Minibinder mutations against a bacterial CoA-binding domain-containing protein

Target sequence: MTELGRYQDPLTIQRVLHSTRTIAIVGLSGNELRASHFVGYYLKRHGYRVIPVNPREKEILGEPSYPSLLDVPVPVDLVNVFRAPDALPDLARETVSIGAAALWCQFGVINEEGARIAEEGGVTVVMDRCLKVEHARYVGRMHWLGFNTRRITSVRSGLQ

Starting binder sequence: GDDDDNEAYVELIIKLAIKQGGAYHDRHPDASPEEMAVIVIAFVDDDDEPLSKKAKRRVAERFAAAMDDKWSEEDKQRFIDFFLELAAKLQ

Predicted structure:
Amino acid sequence: MTELGRYQDPLTIQRVLHSTRTIAIVGLSGNELRASHFVGYYLKRHGYRVIPVNPREKEILGEPSYPSLLDVPVPVDLVNVFRAPDALPDLARETVSIGAAALWCQFGVINEEGARIAEEGGVTVVMDRCLKVEHARYVGRMHWLGFNTRRITSVRSGLQ
Amino acid sequence: GDDDDNEAYVELIIKLAIKQGGAYHDRHPDASPEEMAVIVIAFVDDDDEPLSKKAKRRVAERFAAAMDDKWSEEDKQRFIDFFLELAAKLQ
């Protein structure tokens, strides 16, 4: 098990969110009952270019879907992963190969070897975090209202 | 109808929140009810297509109920109270 805290640094997360324009979502599903579809829909509506990567579908959220990261015909800033953790080492190699700046592993997608491969290739890793949640926390209305977990906790502690 | 579409969508969101949030808590058992409220509301709500106050209350109550085997009655109430506080301020 990796030390998850090193892949969940708030400053790193904020930097990634603000520098990203194009997101390839590996494992994006056309099934509206899946978290990946829900998150992909949110990201598309919030100004990100969303590129589905799913070999089982031709189109998702009105966007062409590609069978692999290596098939994506445009530059990718961030690779967002909704896949089994065992897929991460290969996906990390592909992420490095395509020159993406970040690899963002969704809830439960945890693999130390994949994280190491990505980091050694100069790719920033976020792990066991949801892009929608962190966008709301650091970019959306929660940010402007100061309701991120650390700020709320600090205020309450400081008043004791 | 319109109410049916809204109800079906809210039910979908509740199920996703319970699955994603419950699994998160299993990996992070020390996460406070307040931290969980931040995660769940950020997951379910969308500032461009916000859930109604009624729907947000239903999310909070359903998530807390799903945590019955892990949270005390006090923890569930802390979650609900903080969730609804966030919901009120986010509108």

All structures and mutation effects here are inferred from computer predictions, not measured.

Q: In the starting binder, R27 forms a salt bridge with target D128, F82 touches target I152, and L90 rests on target R141 and M142. What does R27Q/F82H/L90M do?

A: It scores below the start, which remains the incumbent. M90 keeps leucine's contacts, but neutral Q27 gives up the salt bridge and H82 has no steady partner. Either loss could contribute.

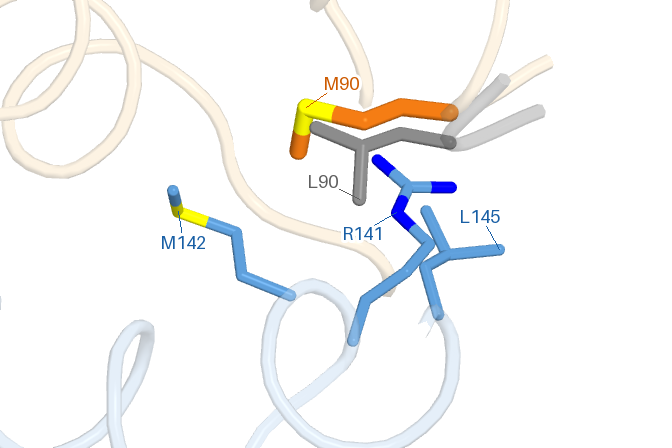
L90M beside target R141, M142 and L145, with the old side chain gray, the new one orange and target residues blue. Throughout, dashed lines are the polar contacts of just the one model drawn; the text goes by what most predictions agree on, which may be fewer bonds.

Q: Binder I13 lies against target F38, I39 grazes target F107, V133 and R137, and D47 hydrogen-bonds to target H46. How does I13K/I39T/D47G fare?

A: Predicted affinity decreases sharply, and the incumbent stays. No reliable binding arrangement emerges. Polar groups on greasy surfaces or a loop loosened by glycine are possible causes.

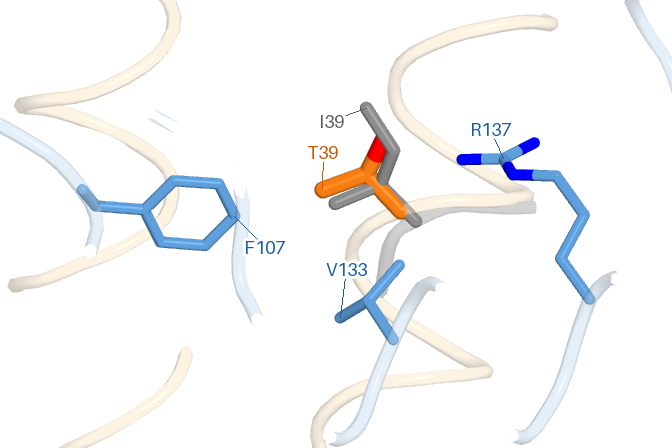
I39T with target F107, V133 and R137.

Q: Binder F43 nestles among target F38, C130 and V133, while D47 meets target H46 and R141. What follows from F43M/D47Q?

A: The pair is predicted to be harmful and is dropped. M43 retains a backbone hydrogen bond to target K132 but trades the ring's partners for target F107. Q47 still bonds to target H46 but leaves R141. The hydrophobic patch may prefer an aromatic ring, though neither mutation is tested alone.

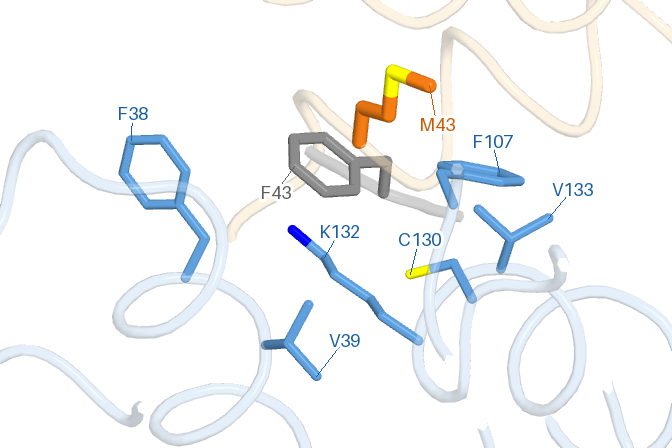
F43M with target F38, V39, F107, C130, K132 and V133.

Q: Binder Q20 touches target A35 and F107, and L86 touches target F147. What about Q20Y/L86Y?

A: This design scores far below the incumbent and is discarded. Y20 keeps the same partners, Y86 has no steady contact, and binder E49 loses its hydrogen bond to target Y41. The bulky rings may disturb the overall fit.

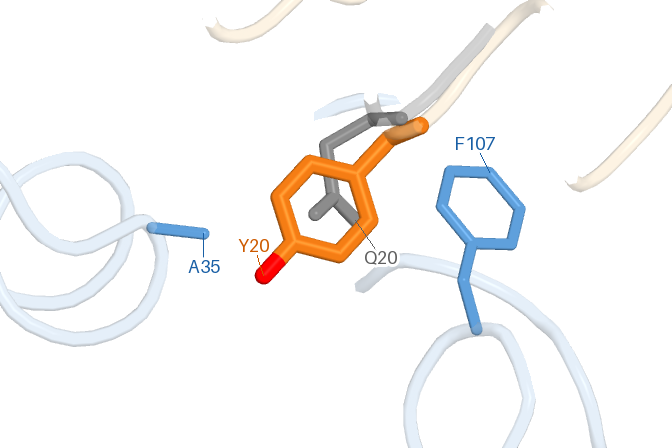
Q20Y with target A35 and F107.

Q: Binder E35, in the second helix, leans on target T149. What is the effect of E35A?

A: It is predicted to diminish binding, so glutamate stays. Alanine makes no steady target contact, suggesting that the longer side chain's reach or charge is useful here.

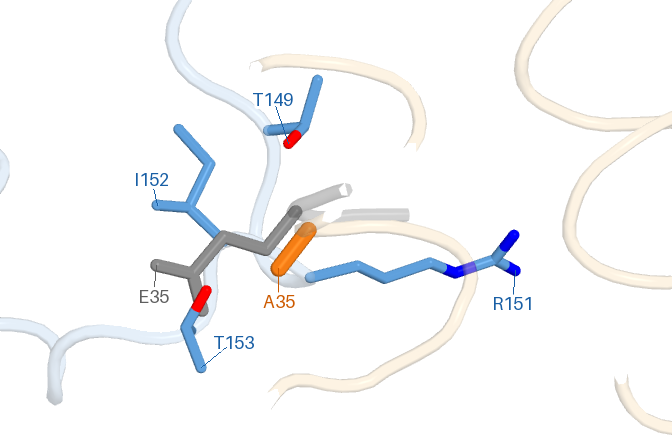
E35A with target T149, R151, I152 and T153.

Q: Binder H28, in the loop after the first helix, hydrogen-bonds to target D128. How does H28Y compare?

A: It is predicted to bind more tightly and becomes the incumbent. Tyrosine keeps that bond, packs against target D128 and adds a hydrogen bond to target Q8. Its longer, hydroxyl-tipped ring probably accounts for the gain, which comes despite binder Y24 losing its bond to target R129.

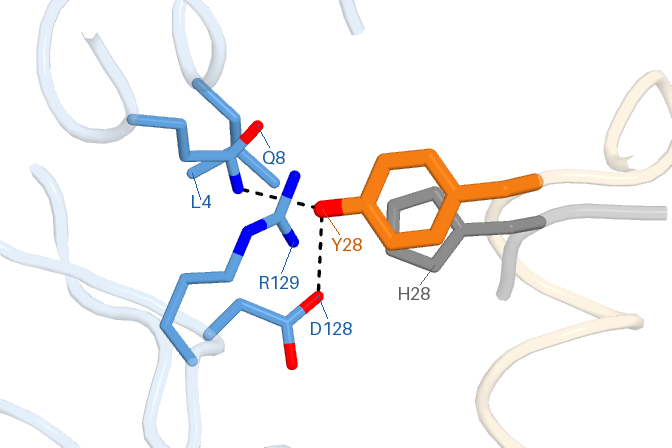
H28Y with target L4, Q8, D128 and R129.

Q: Binder I13 touches target F38, I39 skims target F107, V133 and R137, and E49 hydrogen-bonds to target Y41 and lies against R45. What does I13V/I39V/E49I do?

A: It is predicted to be very harmful, and the incumbent holds. Both valines preserve their contacts, whereas I49 loses the hydrogen bond and the contact with target R45. Removing a carboxylate from this polar site is the likeliest cause.

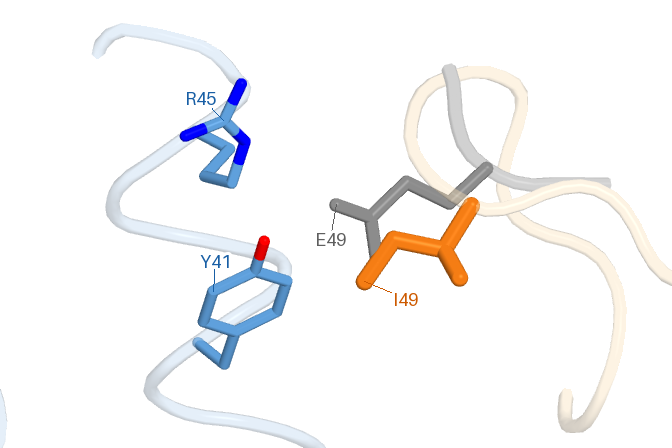
E49I with target Y41 and R45.

Q: Binder D48 forms a salt bridge with target R45, and L90 contacts target R141, M142 and L145. What comes of D48N/L90I?

A: The pair is predicted to be harmless, with no clear gain, and is not kept. N48 replaces the bridge with hydrogen bonds to target H46 and the R45 backbone. I90 stays on target R141 and exchanges its other partners for W144. The charge at binder position 48 appears dispensable.

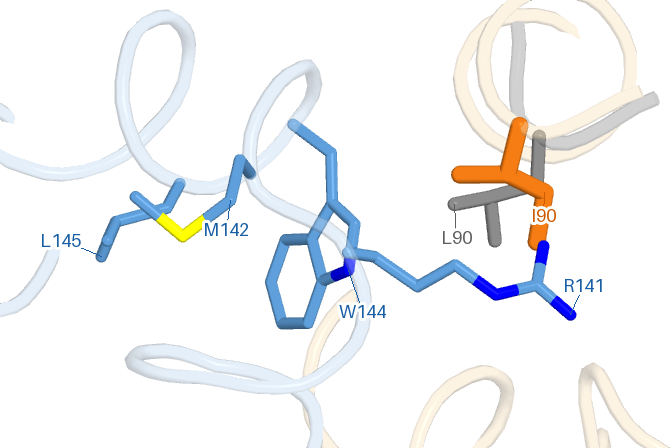
L90I with target R141, M142, W144 and L145.

Q: Binder D47 hydrogen-bonds to target H46 and, through the backbone, to R141, while E85 has no steady partner. How does D47T/E85Y turn out?

A: Much weaker binding is predicted, leaving the incumbent in place. T47 still touches target R141 but loses both bonds and its packing on H46. Y85 finds no lasting contact. A poorer loop fit is plausible, although the tyrosine could act indirectly.

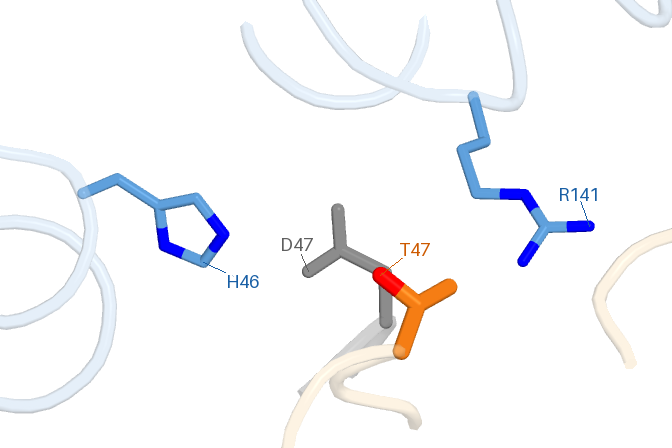
D47T with target H46 and R141.

Q: Binder D47 bonds to target H46 and R141, D48 pairs with target R45, and K56 in the third helix has no steady contact. What happens with D47P/D48L/K56F?

A: Predicted affinity increases, making this the incumbent. P47 packs against target H46 and R141 without aspartate's hydrogen bonds. L48 lies along target R45 and H46, with a backbone bond to R45, and binder D46 picks up a bond to target H46. F56 has no steady partner. Proline may stiffen the loop while leucine covers the nonpolar stem of arginine, but individual credit is uncertain.

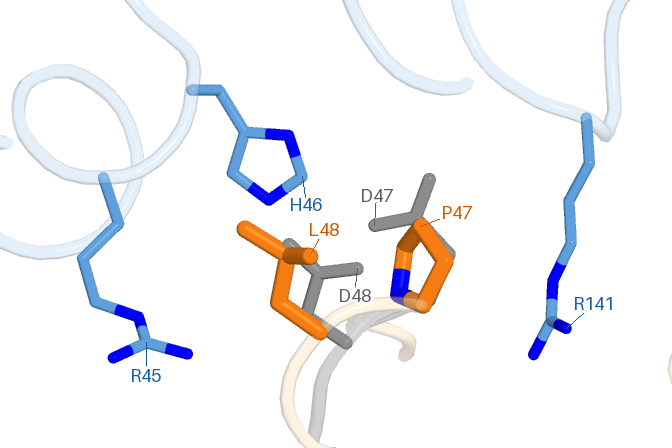
D47P/D48L with target R45, H46 and R141.

Q: Binder R27 packs and forms a salt bridge with target D128, A42 sits against target V133 and M142, and L86 now lacks a steady partner. What does R27K/A42V/L86M yield?

A: It scores far below the incumbent and is set aside. K27 keeps the bridge, V42 keeps alanine's contacts and M86 reaches target F147. However, the binder shifts, and its Y28 loses the bond to target Q8. Valine may be too bulky for a close-fitting spot, though the other mutations could contribute.

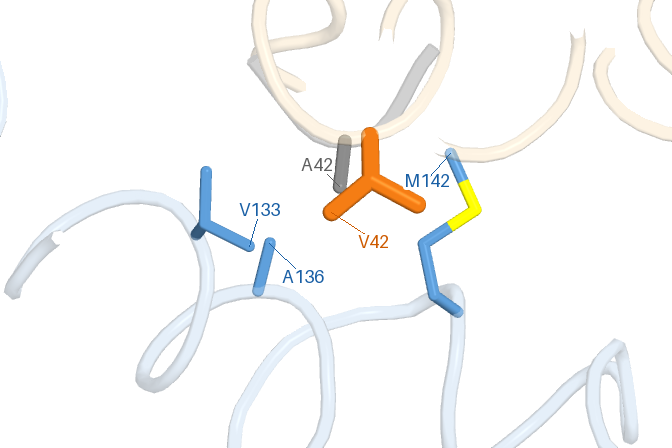
A42V with target V133, A136 and M142.

Q: Binder I41 touches target M142, L48 covers target R45 and H46, and L86 has no lasting contact. What is expected of I41L/L48D/L86I?

A: Predicted affinity decreases greatly, so the incumbent stands. L41 still meets target M142, and I86 touches target F147. D48 restores a salt bridge to target R45 but leaves H46, while binder E49 loses its own bridge to that arginine. Packing may serve position 48 better than charge, although the altered shape at 41 could also matter.

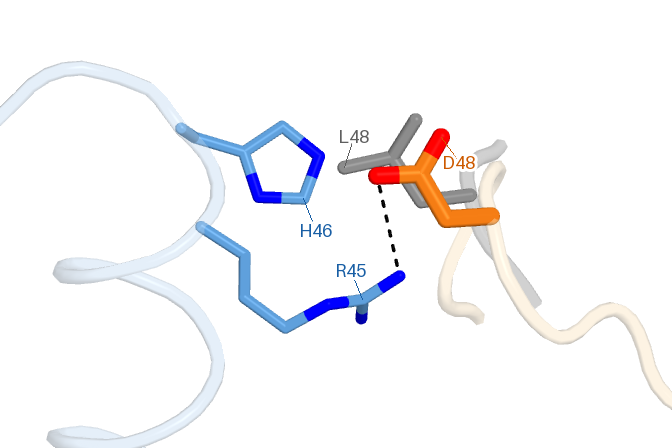
L48D with target R45 and H46.

Q: Binder L86, in the fourth helix, has no steady partner in the incumbent. What does L86I do alone?

A: It scores about level and is not adopted. I86 only brushes target M142. This tolerance suggests that the previous round's loss involves I41L, L48D or both.

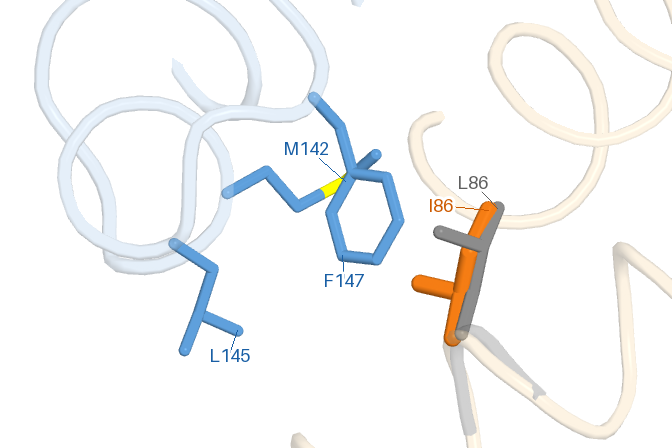
L86I with target M142, L145 and F147.

Q: In the binder's first helix, I13 rests on target F38 and K15 makes no steady contact. How does I13V/K15R fare?

A: The pair is predicted to boost binding and takes over as incumbent. V13 stays on target F38, R15 grazes target L33, and binder Y9 now also contacts target F38. The smaller valine may let that tyrosine settle in, but the two mutations' effects are not separated.

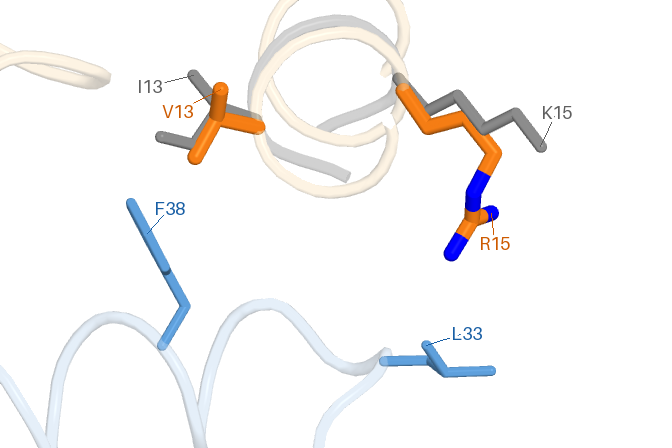
I13V/K15R with target L33 and F38.

Q: Binder I39 lightly contacts target F107, V133 and R137, and F82 lies against target R151. What results from I39L/F82M?

A: Predicted affinity is essentially unchanged, and the incumbent is retained. L39 packs on target V133, while M82 just reaches target V155. Both positions may tolerate another hydrophobic residue, or a gain and a loss may cancel.

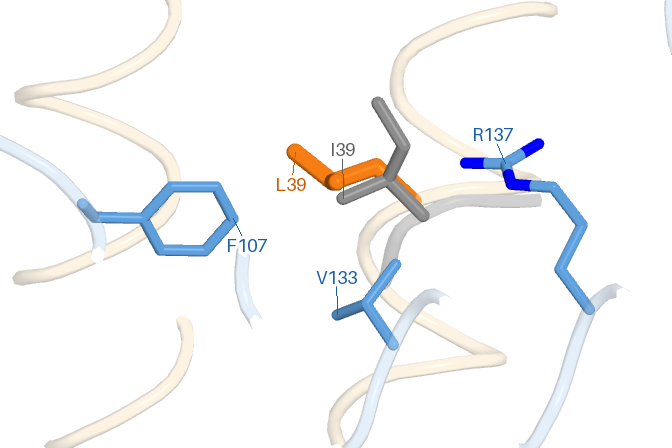
I39L with target F107, V133 and R137.

The best design carries I13V/K15R/H28Y/D47P/D48L/K56F and scores far above the start, with a confidently predicted interface.

Final binder sequence: GDDDDNEAYVELVIRLAIKQGGAYHDRYPDASPEEMAVIVIAFVDDPLEPLSKKAFRRVAERFAAAMDDKWSEEDKQRFIDFFLELAAKLQ

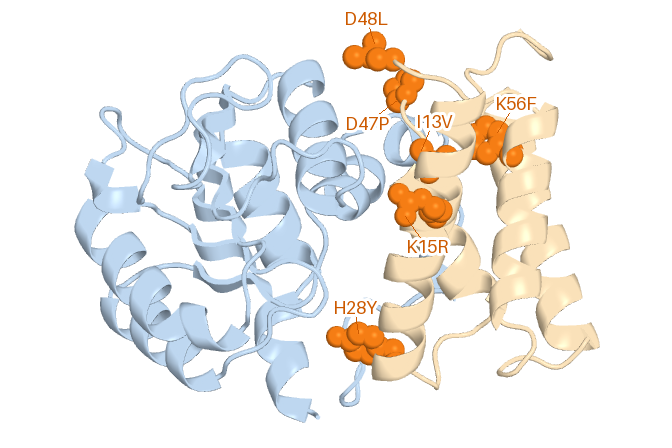
The final complex, with the target pale blue, the binder pale orange and side chains that differ from the start as orange spheres.

The predictions favor a hydrophobic center, with binder Y9, V13, L16 and aromatic F43 around target F38, and I41 and small A42 against target M142. The backbone at binder positions 42, 43 and 45 hydrogen-bonds to target K132. Around this center, they favor binder R27 paired with target D128, Y28 spanning target D128 and Q8, and acidic D45 and E49 facing target R141 and R45, respectively. In the loop between those acids, they favor proline at 47 with leucine at 48, packed against target H46 and the neighboring arginines.

The predictions disfavor alanine at binder position 35. Less certainly, because these mutations come in groups, they argue against polar residues at 13 and 39, tyrosines at 20 and 86, extra bulk at 42, losing the ring at 43, and a hydrophobic residue at 49.